# Nanobody replacements at the interface with HicB

The target was the pilus biosynthesis protein HicB from Lactobacillus: MKERIVTYSAIFKPIEDNVYFISFPDVKGAVTEGHGLKDAFEMAADALGIILFDEKKLPKMTDPAEIKIEEPGAFVALVSTDLTKSAANFEKM

The starting nanobody, numbered sequentially rather than by an antibody scheme, was: QLQLVESGGGLVQAGGSMRLSCAASRNIFSAVTGWHRQAPGKQRELVAKILRDITDYADSVKGRFTISRDNTKNTVYLQMNSLKVEDTAVYYCAAKYRGLSELYWGQGTQVTVSS

Co-folded model of the target and the binder:
Amino acid sequence: MKERIVTYSAIFKPIEDNVYFISFPDVKGAVTEGHGLKDAFEMAADALGIILFDEKKLPKMTDPAEIKIEEPGAFVALVSTDLTKSAANFEKM
Amino acid sequence: QLQLVESGGGLVQAGGSMRLSCAASRNIFSAVTGWHRQAPGKQRELVAKILRDITDYADSVKGRFTISRDNTKNTVYLQMNSLKVEDTAVYYCAAKYRGLSELYWGQGTQVTVSS
């Protein structure tokens, strides 16, 4: 199977105790929530994949250093996902 | 943990319409979500599934049923029109995230179509 790994900057914003809202500045519509950091990164990868798996032209990634964080406790992290796996999930249902 | 709770089932006359709802306990944007049904004495079968804006339907319901979802409410809908007696079944909401091999299931809601 061919792997198609993409990486984008994600913003993790705390919205409740141990709950994060995740968005991707370069990937419109890739938003989700996570309960705890491990779950948050897994959910982020899933959201990224679901938006991009059928895109013909991938958006450019903004350098994480250029992303401004204004909210307390929010942070930027790089999130990778395998677009091939995102496409396969629909067929298995 | 993801919990799925179906609602909207009940009794309806043939030719009628009914809308099922499935409330999810957490964000389902990145999940494949859908509806299965099980009639008495039959195996559970896929009715409709949706991922983002991509939908797929069982042949027996095409043109009559419409799946949709509202990500702001974490809710999946099944609009059922032109109902037939053979649509009588327990309808189950299902969801699958990409990292999981198994589906999450709701408890089911009974739909009964009377002639």

All structures and binding outcomes here were predicted by computation, and none was tested experimentally.

Trial 1. Following F29Y/K49R/R98F, the complex was predicted to be less stable. In the starting binder, F29 of CDR1 had rested on the target's A47, I50 and I51, K49 of CDR2 had hydrogen-bonded to the backbone of target F90, and R98 of CDR3 had formed a salt bridge with target D46. The variant could not be placed reliably, so no single replacement could be blamed. The starting design remained the incumbent.

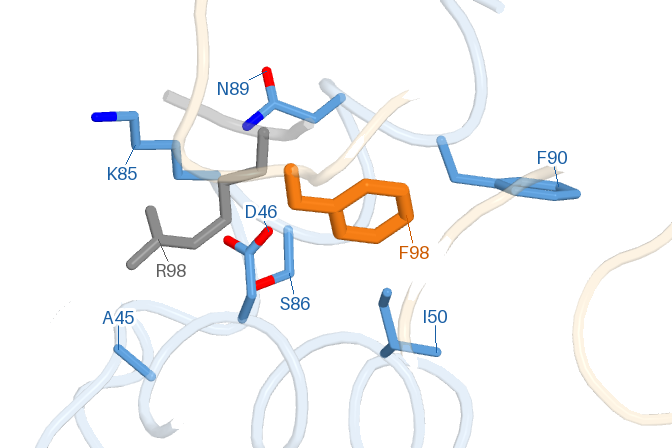
R98F is shown near target D46, K85 and S86, with the old side chain gray, the new one orange and target residues blue. In every panel, a dashed line is a polar contact in that particular model; the text goes by what most predictions agree on, which may be fewer bonds.

Trial 2. The predicted consequence of L103I was preserved binding. This CDR3 leucine had leaned on target M93, whereas isoleucine found no lasting partner. Binder K96 gained a hydrogen bond to target N89, which may have compensated. The incumbent stayed.

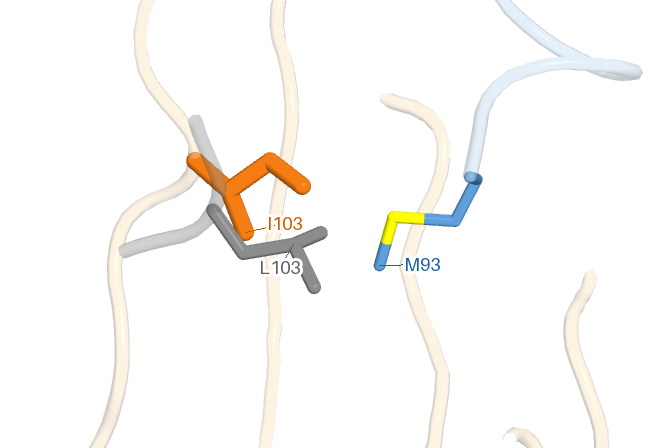
L103I is shown beside target M93.

Trial 3. Relative to the incumbent, S30R/A95R/K96E was predicted to bind far worse. Binder S30 had sat against target D46 and I50, A95 had grazed target M93, and K96 had held target N89 through a backbone hydrogen bond. No dependable pose emerged, leaving crowding by the arginines and the charge reversal as possible causes only.

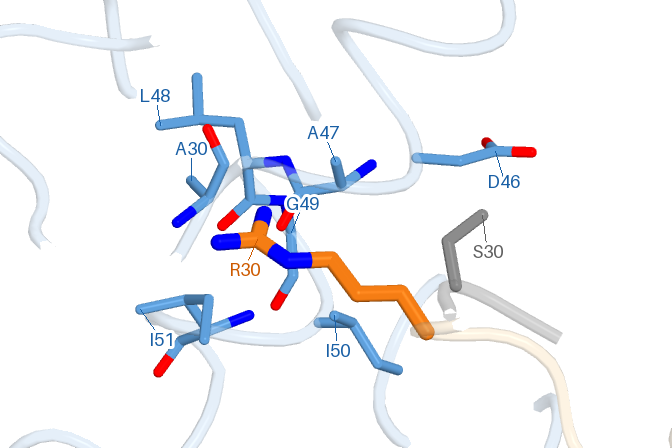
S30R is shown near target D46, A47 and I50, with the variant laid onto the earlier pose.

Trial 4. With L103T swapped in, the nanobody ended up a weaker predicted binder, without a trustworthy pose. Isoleucine had given up the contact with target M93 harmlessly, so threonine's polarity may have mattered more than that contact.

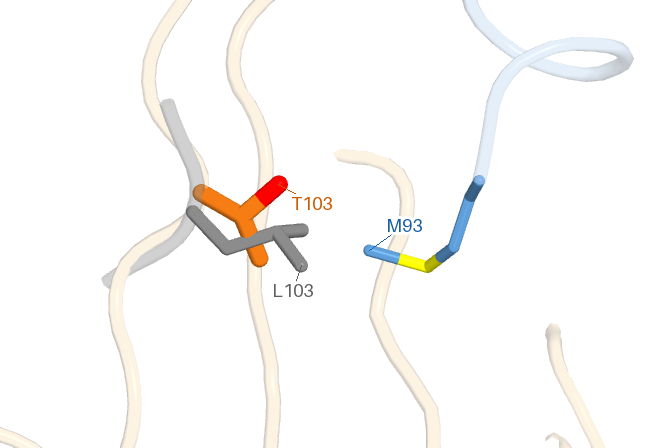
L103T is shown beside target M93.

Trial 5. The S30L variant came next, and its computed binding was on par with the incumbent's. Leucine touched target A47 and I50, where serine had touched D46 and I50. The neighbouring binder F29 lost its hold on target A47 and I50, suggesting that one hydrophobic side chain had merely displaced another. The replacement was not kept.

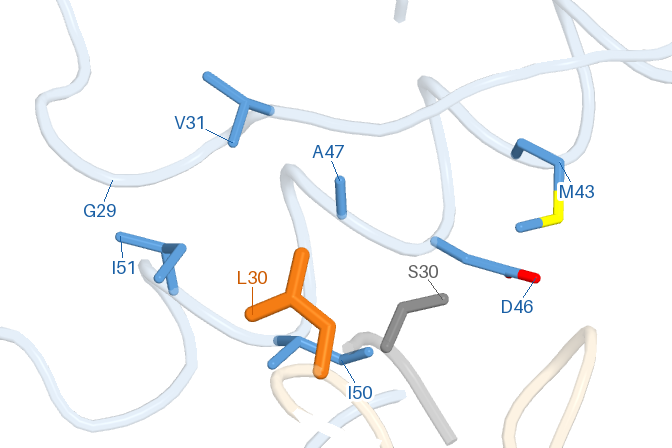
S30L is shown among target D46, A47 and I50.

Trial 6. Following I54R/R98A/G99S, the modelled complex was more stable, and this variant became the incumbent. In CDR2, R54 gave up target F53, kept F90 and formed a salt bridge with E91. In CDR3, A98 lost arginine's salt bridge to target D46, but its backbone hydrogen-bonded to target D46 and K85. Where glycine had made no steady contact, S99 bonded to target D46 through both side chain and backbone, and to the backbone of target E42. Short-range hydrogen bonds may have suited the aspartate better than a long, flexible arginine, though no replacement was tested alone.

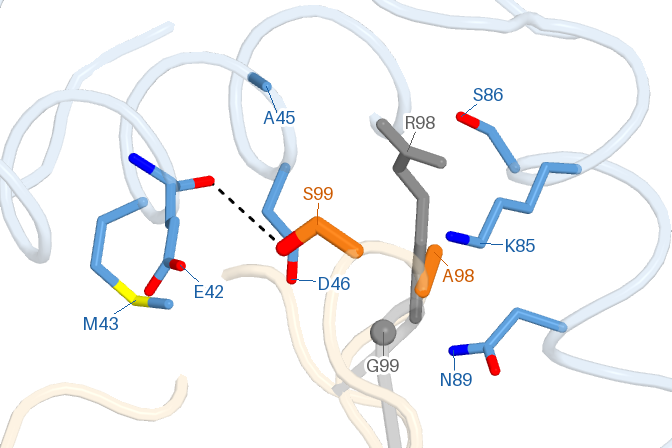
R98A/G99S is shown with target E42, D46, K85 and N89.

Trial 7. The expected consequence of R26Y/T33I/A98S was greatly weakened binding. Binder Y26 lay against target E33, lacking arginine's salt bridge to target D39. Binder I33 made no lasting contact, and S98 touched target M43 and D46 without alanine's backbone hydrogen bonds. The whole pose shifted, perhaps because those polar anchors were gone.

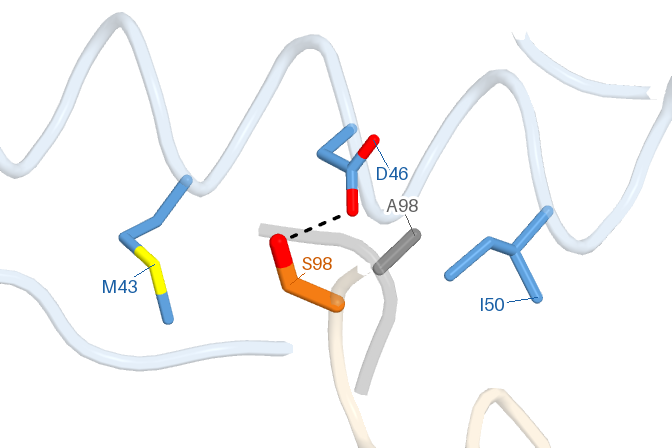
A98S is shown near target M43, D46 and I50, with the old binder laid onto the new pose.

Trial 8. Relative to the incumbent, Y97F was predicted to bind about the same, and it was not adopted. The CDR3 ring still lay on target M43 but no longer touched D46, suggesting that the hydroxyl contributed little.

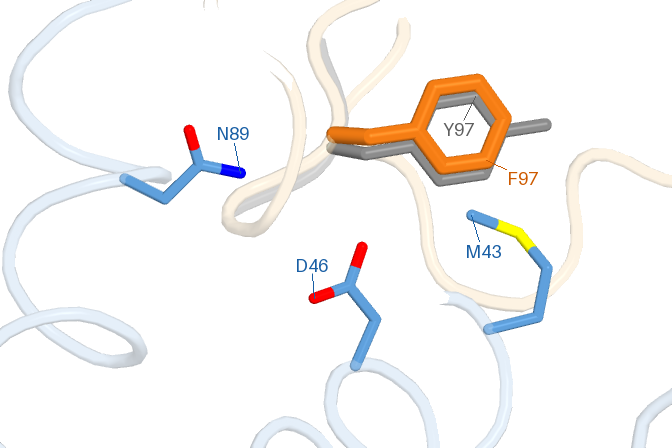
Y97F is shown with target M43, D46 and N89.

Trial 9. Swapping in S30W/R52N/A98Y left a much weaker binder in the prediction. Binder W30 spread over target A47, I50 and I51, while F29 lost its contacts with those isoleucines. Binder N52 barely reached target I50, forfeiting arginine's hydrogen bond there and its salt bridge to target D54. Binder Y98 lay along target D46, K85, S86 and N89, but the added bulk apparently could not repay the losses.

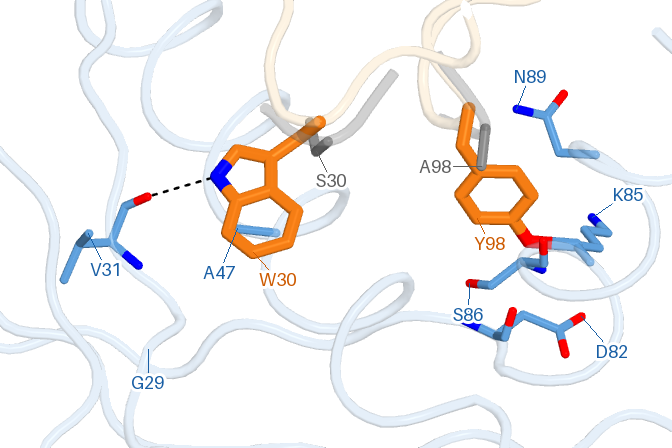
S30W/A98Y is shown with target V31, A47, K85 and N89.

Trial 10. For the G34D variant, predicted binding was weaker than the incumbent's. This CDR1 glycine had only brushed target M93, and aspartate made no stable contact. Elsewhere, binder D56 slipped off target F90 and binder K96 lost its packing against target N89, so the new charge may have acted indirectly.

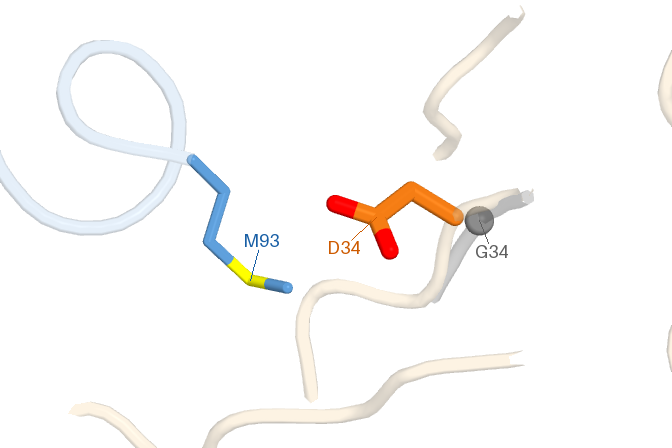
G34D is shown with target M93.

Trial 11. Following S30A, the complex was computed to be more stable, giving a new incumbent. Alanine nestled against target D46 and A47. Binder F29 additionally reached target V31, and binder K49 gained a hydrogen bond to the backbone of target E91. A small nonpolar group probably fitted this helix face without displacing F29, as leucine had done.

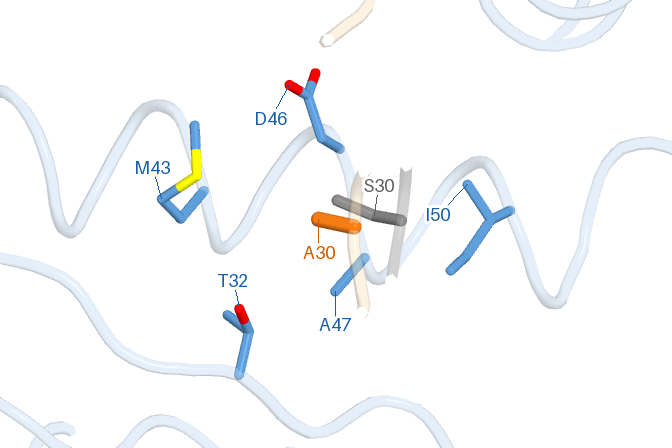
S30A is shown among target M43, D46, A47 and I50.

Trial 12. The modelled consequence of F29V was weakened binding. Phenylalanine had covered a hydrophobic patch formed by target V31, A47, I50 and I51, whereas valine only skimmed V31 and I50. Being nonpolar was apparently insufficient without the ring's reach.

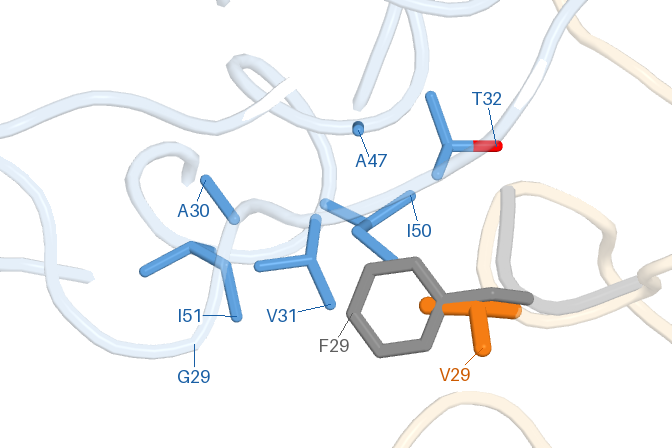
F29V is shown with target V31, A47, I50 and I51.

Trial 13. Relative to the incumbent, L51A was predicted to bind far better, and it was carried forward. This CDR2 leucine had touched target I50, F53 and F90, but alanine kept only F90, so the local contacts did not explain the gain. Elsewhere, binder F29 reached target A30, the binder's own A30 met target M43, and framework L46 met target M93. Removing bulk may have let the whole nanobody settle more comfortably.

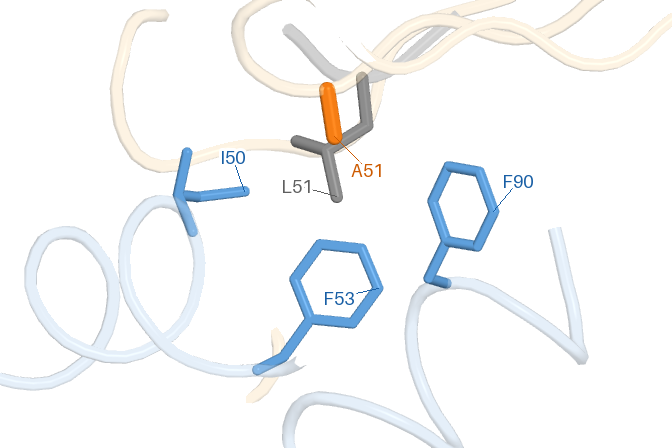
L51A is shown with target I50, F53 and F90.

Trial 14. With R52K/K96Y/L103W swapped in, the nanobody was expected to be a weaker binder. Its K52 kept the salt bridge to target D54 and added one to E55, but lost the hydrogen bond to the I50 backbone. Binder Y96 bonded to target K92 while losing the backbone bond to N89, and W103 stayed on target M93. Binder A98 also traded its backbone bond from target K85 to D46. The lost backbone bonds may have outweighed the gains, but the replacements could not be judged separately.

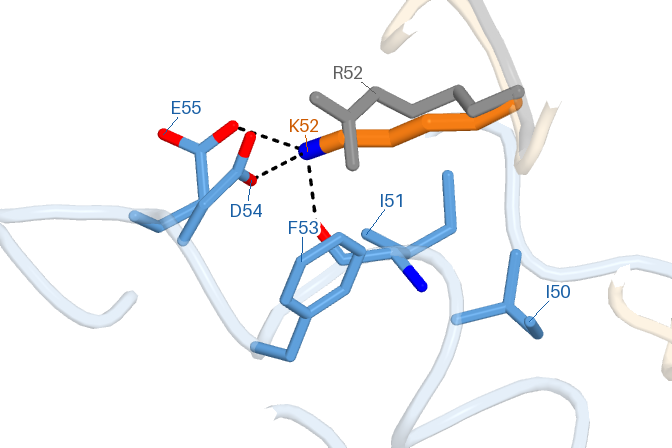
R52K is shown with target I50, I51, D54 and E55.

Trial 15. The D56W/K96Q/A98N variant was assessed, and its predicted binding was far weaker than the incumbent's. Binder W56 lost aspartate's contact with target F90. Binder Q96 and N98 both touched target N89, but their backbone hydrogen bonds, to target N89 and K85 respectively, were gone, as was lysine's packing against target K92 and M93. The grip on the target's C-terminal helix seemed to have loosened.

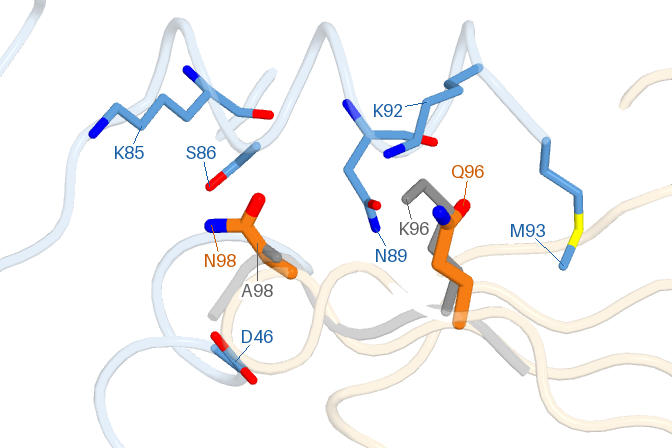
K96Q/A98N is shown with target K85, N89, K92 and M93.

Trial 16. Following A94R, the modelled complex was about equally stable, and the incumbent stayed. At the base of CDR3, arginine touched target M93 as alanine had and formed no salt bridge, so its charge appeared to add nothing.

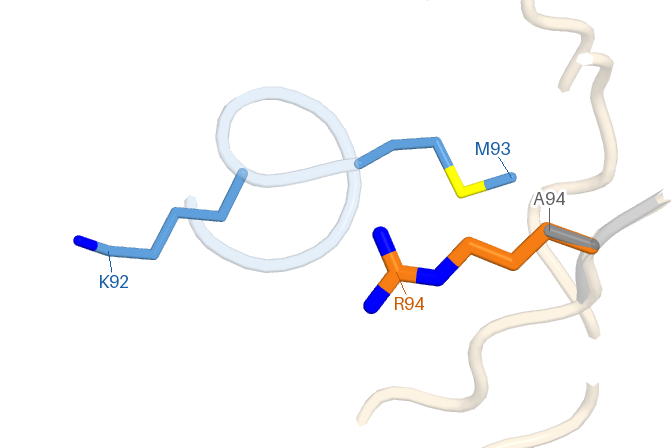
A94R is shown beside target K92 and M93.

Trial 17. The computed consequence of A51Y/R52M/K96S was weakened binding. Binder Y51 restored the contacts with target I50 and F53 that leucine had once made. Binder M52 lay on target A47, I50 and I51 but lacked arginine's hydrogen bonds and salt bridge, while S96 bonded to target N89 without reaching K92 or M93. Renewed bulk and lost polar anchoring were both plausible causes.

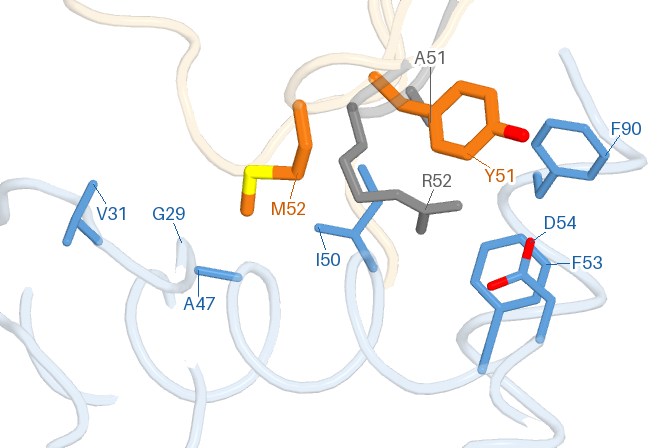
A51Y/R52M is shown with target I50, F53, D54 and F90.

The best design overall came from trial 13 and carried S30A/L51A/I54R/R98A/G99S. It was predicted to bind far better than the start, with a confidently modelled interface, and its sequence was: QLQLVESGGGLVQAGGSMRLSCAASRNIFAAVTGWHRQAPGKQRELVAKIARDRTDYADSVKGRFTISRDNTKNTVYLQMNSLKVEDTAVYYCAAKYASLSELYWGQGTQVTVSS

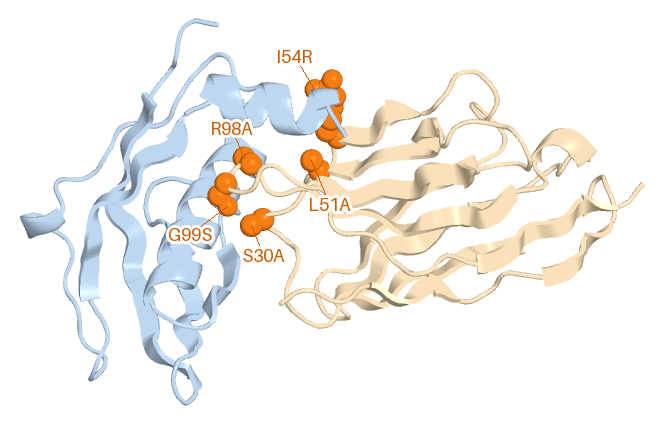
The final complex is shown with the target pale blue, the binder pale orange and the side chains that differ from the start as orange spheres.

What did HicB want from a binder? In CDR1, the predictions favored a large hydrophobic ring, F29, on the target patch of V31, A47, I50 and I51, with a small alanine beside it at position 30. In CDR2, they favored alanine at 51, next to an R52 that engaged target D54 and the backbone of I50 and I51. In CDR3, they favored compact A98 and S99, hydrogen-bonding to target K85 and D46, although these were tested only together with binder R54, which finally paired with target D54. The best model also retained binder R26 against target D39, and binder K49 and K96 along the target's N89 to M93.

The predictions argued against valine at binder position 29, leucine at 51, aspartate at 34 and threonine at 103. Less certainly, because the replacements came in groups, they disfavored very large side chains at 30 and giving up R26, R52 or K96. Overall, they favored small residues beside the anchoring side chains over added bulk.